The starting design was a 124-residue nanobody directed at SdhE, an FAD assembly factor from Pseudomonadota.

Target sequence: METSAMAPDKELIDERALSKLKWRCRRGLLENDIFIERFFRRFESNLTVGQGQGLSALMELSDKDLLDLHLERKSLAQVIAGAQVSVDLDRDDVREVLCMLKKPLER

Starting nanobody: DVQLVESGGGLVQPGGSLRLSCAASGFSFGLYNMGWFRQAPGKEREFIGAITGSGGKTYYAVSEKGRFTISRDNSKNTLYLQMNSLRPEDTAVYYCAAVLIGMKISGGIDVDYWGQGTLVTVSS

Structure prediction before any mutation:
Amino acid sequence: METSAMAPDKELIDERALSKLKWRCRRGLLENDIFIERFFRRFESNLTVGQGQGLSALMELSDKDLLDLHLERKSLAQVIAGAQVSVDLDRDDVREVLCMLKKPLER
Amino acid sequence: DVQLVESGGGLVQPGGSLRLSCAASGFSFGLYNMGWFRQAPGKEREFIGAITGSGGKTYYAVSEKGRFTISRDNSKNTLYLQMNSLRPEDTAVYYCAAVLIGMKISGGIDVDYWGQGTLVTVSS
């Protein structure tokens, strides 16, 4: 018997998992950390499980590839074609989160 | 009130098959990589394999390639282990484990949650 009407990936991330995810997403390259910090500032209160999965997949990228995506020096397709990561990035949740990461702060 | 509860263990003849389940509750299942470990009598716990939070990628210990298949159903908060061509040396208590996505599960050190285990006995 199904106990939920909502797809699992649409549920909000619980606070414990969110805290762990924020801590684990910190990078050694300041430019990437700026994008990631802005992302959590804007979206953390409404972050879904699916969005957390997409974010985690992007965090498998090298600092260089991630920065190239953040700065739009490479498309996601270009990174996928050249990537040496073990995680599948050709996914709608990854594309959604990448758009959220690139979104500039608004007043 | 996090729980991981394994089931499906039992006695099976060599060459047989068995499917283990791990029912999860109390946490955002899709944000956790899930894995299976086992511990044979008198041996250390050993990593069998893992599956990513989304279910898109699986990883297996080299020794277990080809006989065991890990899967998950996030709509049911359940992790599975399909074991084929079972041998007496597969006799062990089997545990499921969870770690937040982005962390390594194979060493067991960063595991956030462990199940209680289910016994599998392979004997003629």

Every structure and binding outcome described here came from computation, not experiment. Residues are numbered sequentially along each chain, rather than by an antibody scheme.

The nanobody sat against a largely helical surface. In CDR1, Ser28 hydrogen-bonded to target Asp14, the Gly30 backbone hydrogen-bonded to target Gln53, and Leu31 rested against target Ile13 and Gly52. In CDR2, Lys57 reached target Ser86. In CDR3, Leu100 lay along target Ala17, Lys20, Leu21 and Arg24, while Ile101 met target Ser56 and Met103 leaned on target Arg24. Binder Asp112 formed a salt bridge with target Lys20, and binder Tyr113 hydrogen-bonded to target Arg16.

Each mutant was built from and compared with the baseline, the best design up to that point. All swaps were in the binder.

## Mutant 1: I101T and Y113Q

With I101T and Y113Q, predicted binding to the target moved downward. The old side chains had contacted target Ser56 and Arg16, respectively, and the mutant could not be placed reliably. Lost hydrophobic surface or a lost hydrogen bond could have been responsible, but the swaps were not separated.

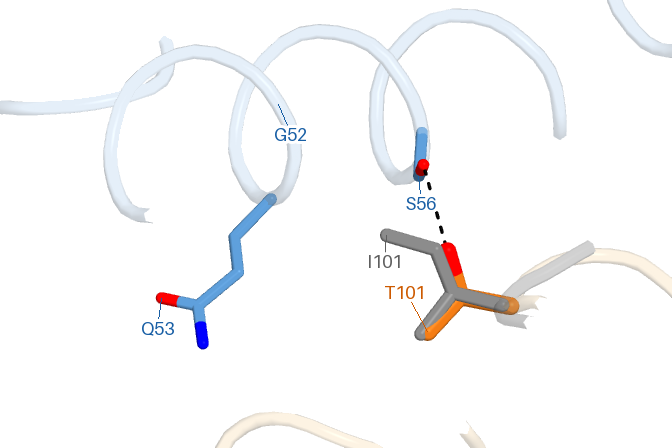
I101T is shown near target Gly52, Gln53 and Ser56, with the old side chain gray, the new one orange and target residues blue. The close-ups each come from a single predicted structure, whose polar contacts are dashed; only those that persist from model to model count as bonds in the text.

## Mutant 2: Y32Q and I101W

After Y32Q and I101W, predicted affinity was reduced. Binder Tyr32 had only grazed target Ala17 and Lys20, while Ile101 had rested on target Ser56. No dependable pose emerged, leaving it unclear whether removing one aromatic group or adding the other mattered more.

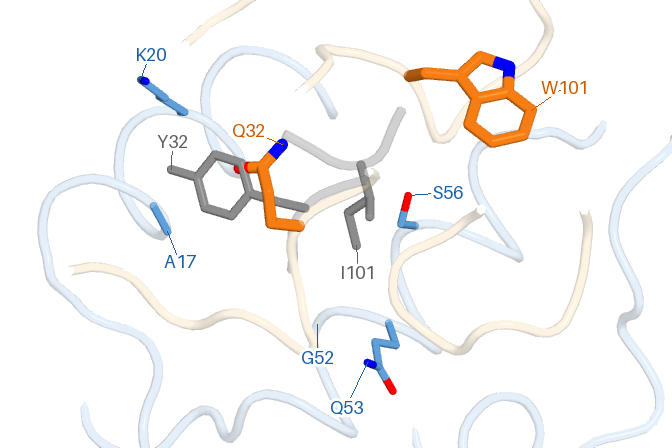
Y32Q and I101W are overlaid on the baseline pose, near target Ala17, Lys20, Gln53 and Ser56.

## Mutant 3: L31F

The L31F mutant was assessed next, and its computed binding was weaker than the baseline's. Leucine had fitted against target Ile13 and Gly52, whereas phenylalanine left the binding mode uncertain. Both are hydrophobic, so size or shape was the likely problem.

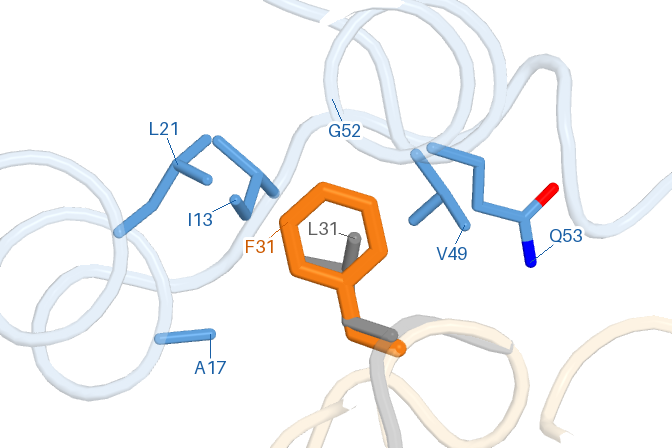
L31F is shown among target Ile13, Val49, Gly52 and Gln53.

## Mutant 4: L100W

The next swap considered, L100W, greatly improved predicted binding and gave a new baseline. Tryptophan met the same target residues as leucine: Ala17, Lys20, Leu21 and Arg24. Its broad indole probably covered this helix face more fully, including the aliphatic stems of the two basic residues.

Elsewhere, the binder's Gly26 backbone gained a hydrogen bond to target Arg16, and framework Ser75 settled against target Pro8. Binder Ile101 lost its packing with target Ser56, and binder Tyr113 its hydrogen bond to target Arg16.

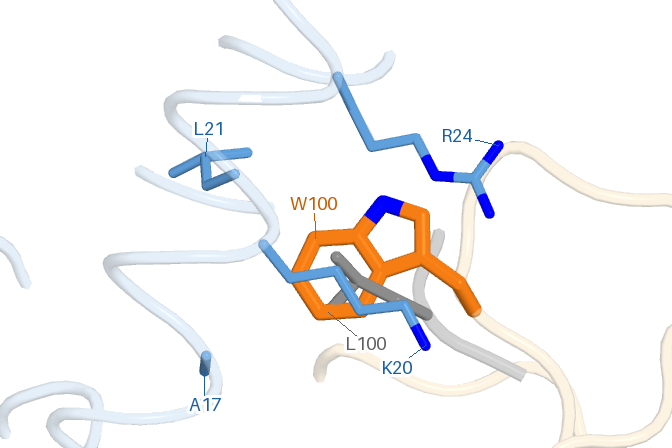
L100W is shown beside target Ala17, Lys20, Leu21 and Arg24.

## Mutant 5: G30I and L31Y

Grafting G30I and L31Y onto the baseline sharply loosened its modelled grip. Binder Gly30 had hydrogen-bonded to target Gln53, and binder Leu31 had nestled among target Ile13, Gly52 and Gln53. The mutant had no well-defined placement. Enlarging two neighbors may have crowded CDR1, though neither swap could be singled out.

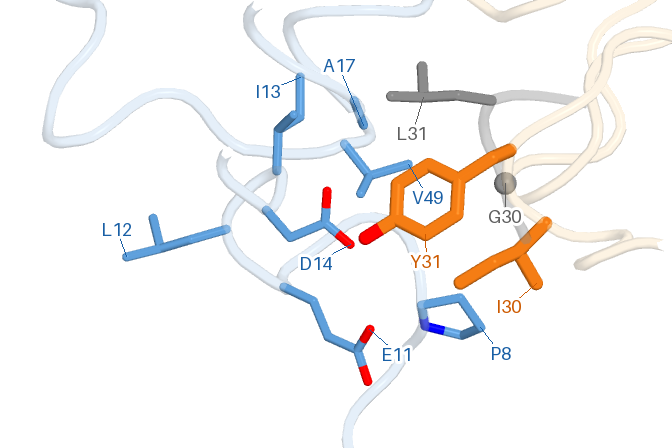
G30I and L31Y are shown near target Pro8, Ile13, Asp14 and Val49.

## Mutant 6: M103G

The M103G swap severely hurt predicted binding. Methionine had lain against target Arg24, and without it no credible complex was obtained. Glycine offers no side chain for that contact and may also have made CDR3 too flexible.

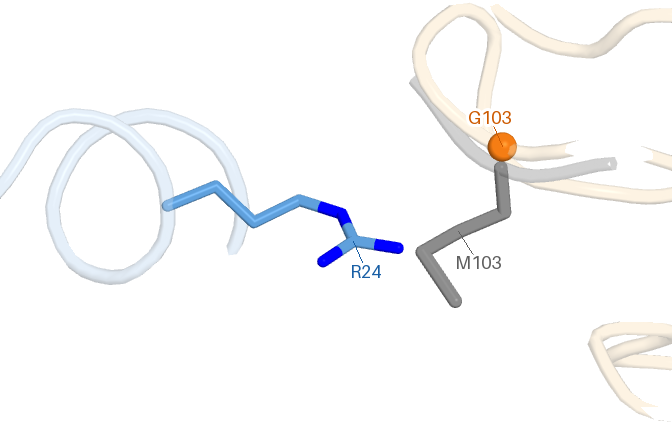
M103G is shown beside target Arg24.

## Mutant 7: G26Y and W100E

With G26Y and W100E, computed binding moved steeply downward. Binder Gly26 had hydrogen-bonded to target Arg16, and Trp100 had covered the target helix between Ala17 and Arg24. The mutant's pose was unresolved. Glutamate was plausibly a poor substitute for a large nonpolar surface despite the nearby positive charges, but this pair alone could not establish that.

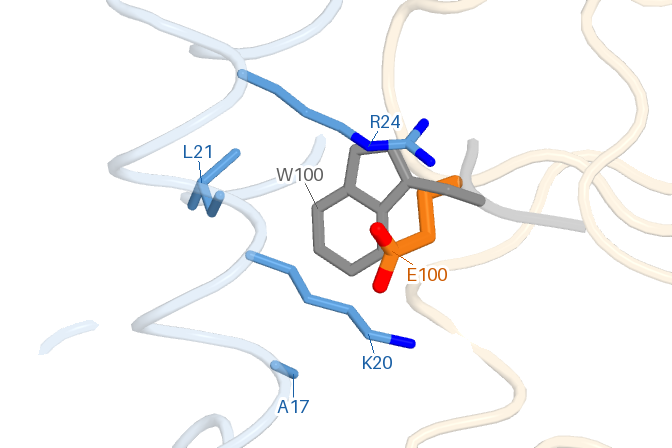
W100E is shown beside target Ala17, Lys20, Leu21 and Arg24.

## Mutant 8: G30L

Expected affinity after G30L was greatly reduced. Glycine had engaged target Gln53 through its backbone, and the leucine mutant yielded no trustworthy pose. The site may lack room for a bulky side chain, or may need a backbone conformation that favors glycine.

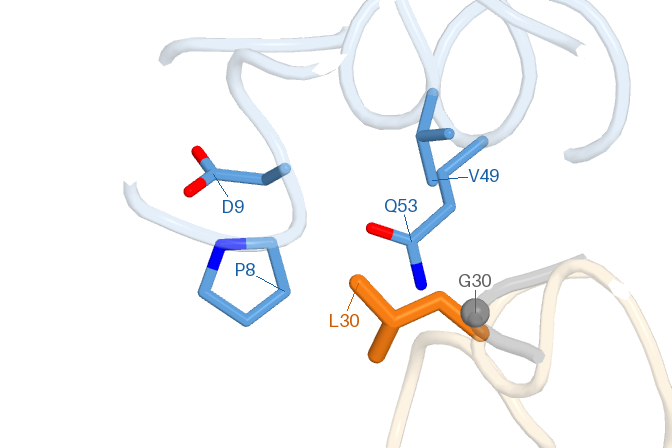
G30L is shown near target Pro8, Asp9, Val49 and Gln53.

## Mutant 9: S28T

For the S28T mutant, predicted binding was far weaker than the baseline's. Serine had hydrogen-bonded to target Asp14 through both backbone and side chain. Threonine retains the hydroxyl, yet the nanobody could not be positioned with confidence, suggesting that branching next to the backbone disturbed this arrangement.

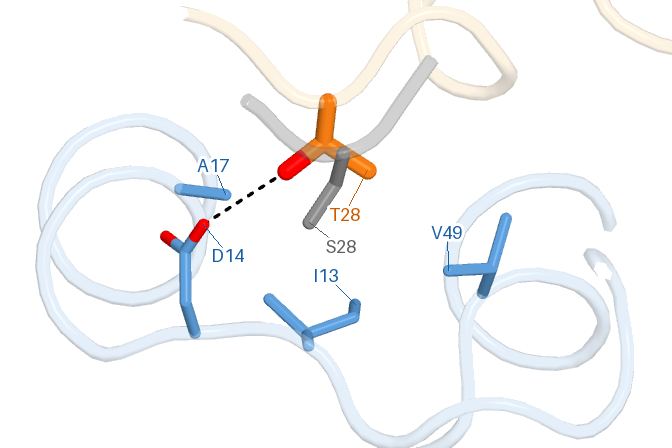
S28T is shown near target Ile13, Asp14, Ala17 and Val49.

## Mutant 10: Y32P

Y32P, considered next, greatly worsened modelled binding. Tyrosine had merely brushed target Lys20, so its contacts did not explain the result or the lack of a reliable pose. Proline, which constrains the backbone, may have distorted CDR1.

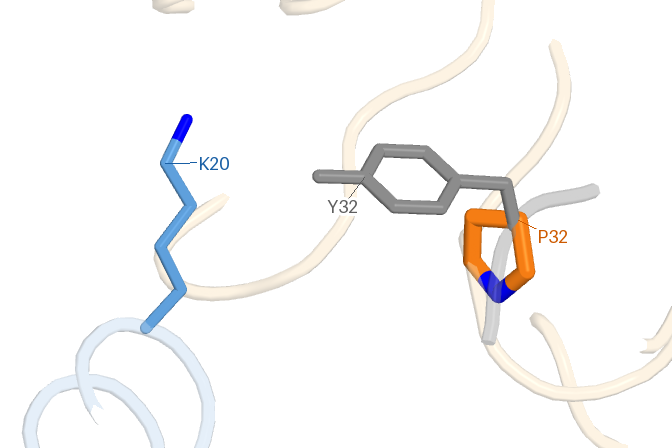
Y32P is shown beside target Lys20.

## Mutant 11: F27Y and M103Q

Grafting F27Y and M103Q onto the baseline left its predicted grip about the same, and neither swap was kept. Binder position 27 remained in marginal contact with target Asp14. Binder Gln103 preserved the packing against target Arg24 and added a hydrogen bond to it. Together with M103G, this suggested that reaching the arginine mattered more than being hydrophobic.

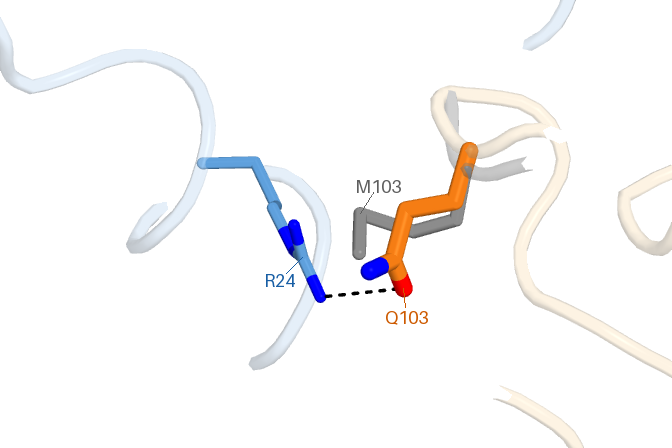
M103Q is shown beside target Arg24.

## Mutant 12: S54H

The S54H swap helped predicted binding and joined L100W in the baseline. In CDR2, serine had scarcely reached target Gln53, whereas histidine lay against both target Gln53 and Arg91. The backbone of binder Gly53 also gained a hydrogen bond to target Gln53. The ring probably filled space that serine had left empty, while suiting the polar surroundings.

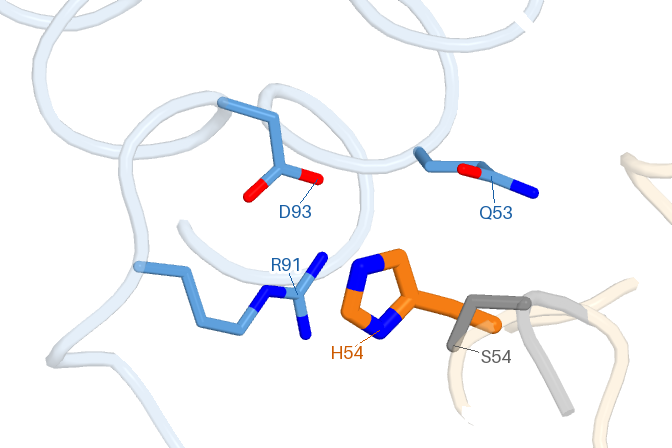
S54H is shown near target Gln53, Arg91 and Asp93.

## Mutant 13: S28N and D112E

With S28N and D112E, predicted binding moved upward, and both were carried forward. Whereas serine had bonded only to target Asp14, binder Asn28 hydrogen-bonded to the target backbone at Leu12 and Asp14 and packed against target Ile13 and Val49. Binder Leu31 also gained contact with that valine, and binder Glu112 maintained the salt bridge to target Lys20. The new contacts pointed to asparagine, which extends farther without threonine's early branch, but neither swap was tested alone.

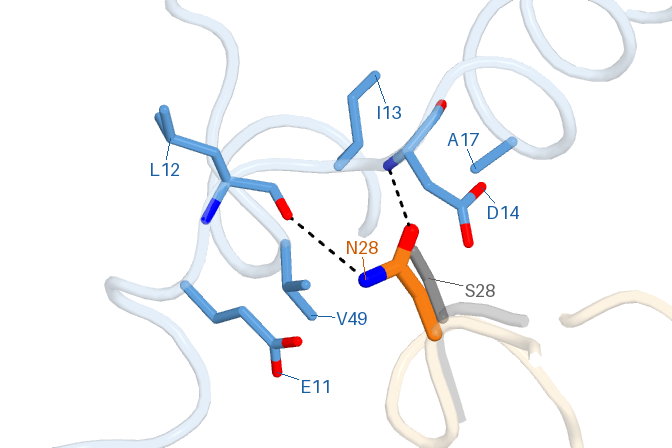
S28N is shown among target Leu12, Ile13, Asp14 and Val49.

## Mutant 14: L31T

After L31T, computed affinity was sharply reduced. Leucine had spanned target Ile13, Val49, Gly52 and Gln53, and its replacement gave no convincing pose. Threonine was probably too short and polar for this largely nonpolar site.

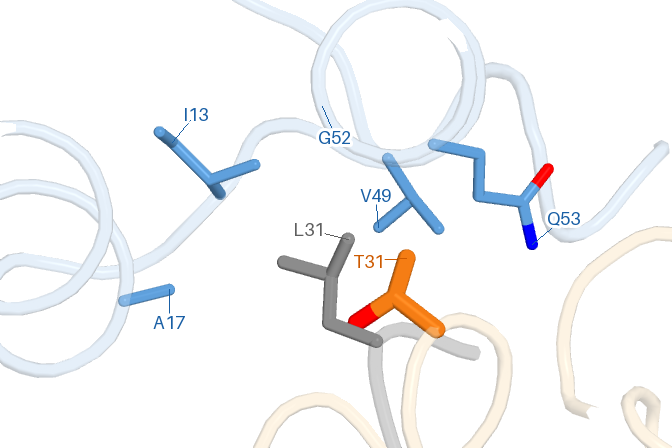
L31T is overlaid on the baseline pose, near target Ile13, Val49, Gly52 and Gln53.

## Mutant 15: H54N

The H54N mutant was predicted to bind more weakly than the baseline. Asparagine only skimmed target Gln53 and Arg91, against which histidine had packed. As with the original serine, a smaller polar side chain seemed unable to supply the ring's contact surface.

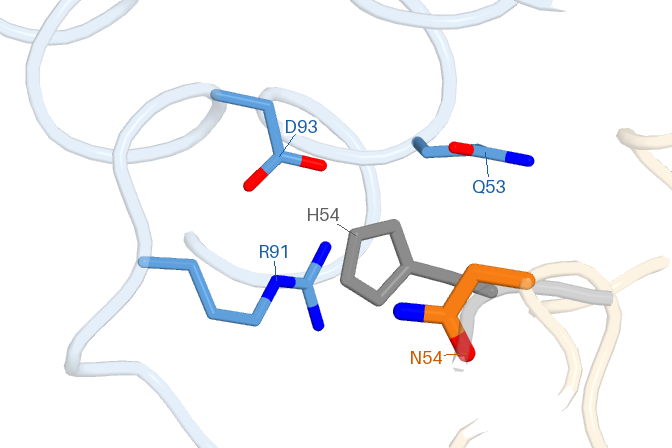
H54N is shown near target Gln53, Arg91 and Asp93.

## Mutant 16: L31F and Y113N

Considered together, L31F and Y113N greatly worsened expected binding. Binder Leu31 had been well packed between target Ile13, Val49, Gly52 and Gln53, while binder Tyr113 had hardly met target Arg16. The mutant's placement was uncertain. The earlier result for L31F alone made phenylalanine the likelier cause, although Y113N may have contributed.

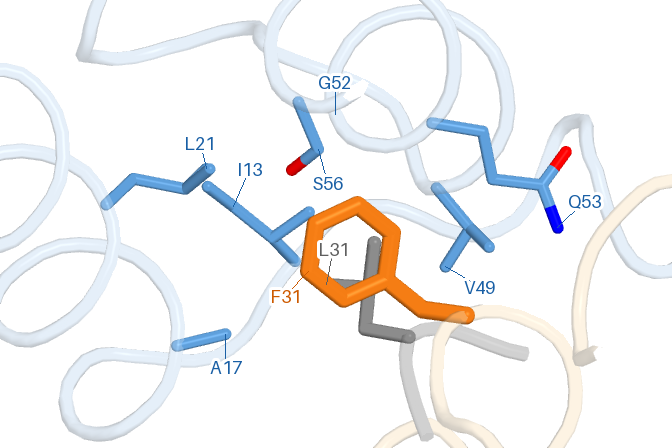
L31F is overlaid on the baseline pose, near target Ile13, Val49, Gly52 and Gln53.

## Mutant 17: G26Y

Grafting G26Y onto the baseline left its modelled grip essentially unchanged, and the swap was not retained. Glycine and tyrosine alike made only glancing contact with target Asp14 and Arg16. This tolerance implicated W100E in mutant 7, though only tentatively, because binder Gly26 had still made a hydrogen bond in that earlier baseline.

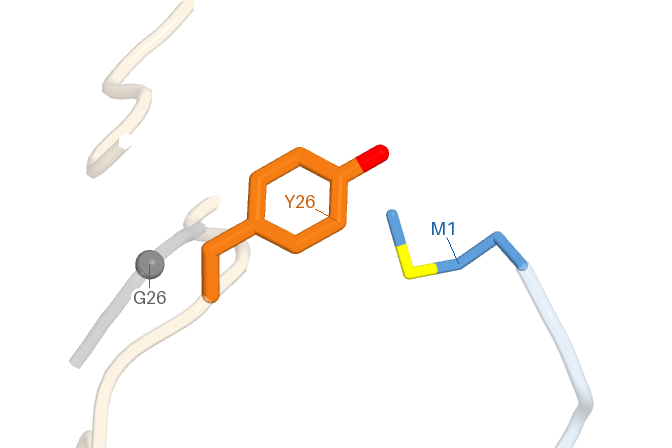
G26Y is shown with target Met1.

## The final design

The best design was mutant 13, which carried S28N, S54H, L100W and D112E. It was predicted to bind far better than the starting nanobody, with a confidently modelled interface.

Final nanobody: DVQLVESGGGLVQPGGSLRLSCAASGFNFGLYNMGWFRQAPGKEREFIGAITGHGGKTYYAVSEKGRFTISRDNSKNTLYLQMNSLRPEDTAVYYCAAVWIGMKISGGIDVEYWGQGTLVTVSS

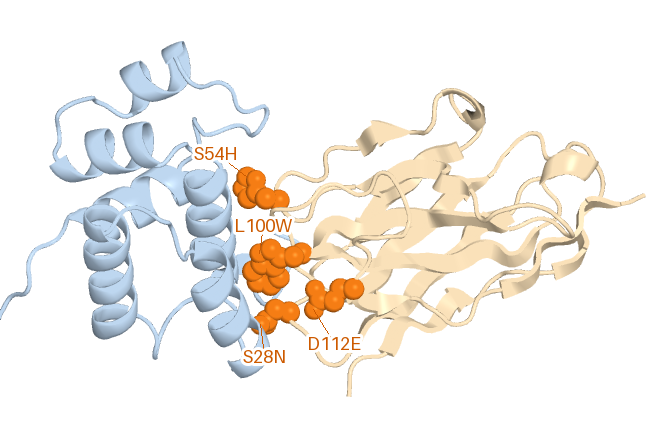
The final complex is shown with the target pale blue, the binder pale orange and side chains that differ from the start as orange spheres.

In CDR3, the predictions favored a large aromatic residue, tryptophan, at position 100, covering target Ala17, Lys20, Leu21 and Arg24. Position 103 appeared to need a side chain long enough to meet target Arg24, such as methionine or glutamine, while an acidic residue at 112 paired with target Lys20.

In CDR1, they favored asparagine at 28 (introduced with Glu112) to bond to the target backbone, glycine at 30 beside target Gln53, and leucine at 31 against target Ile13 and Val49. In CDR2, histidine at 54 extended the interface to target Arg91.

The predictions disfavored threonine at binder position 28, bulk at 30, aromatic or small polar residues at 31, proline at 32, smaller polar residues at 54, glycine at 103 and, less certainly, glutamate at 100.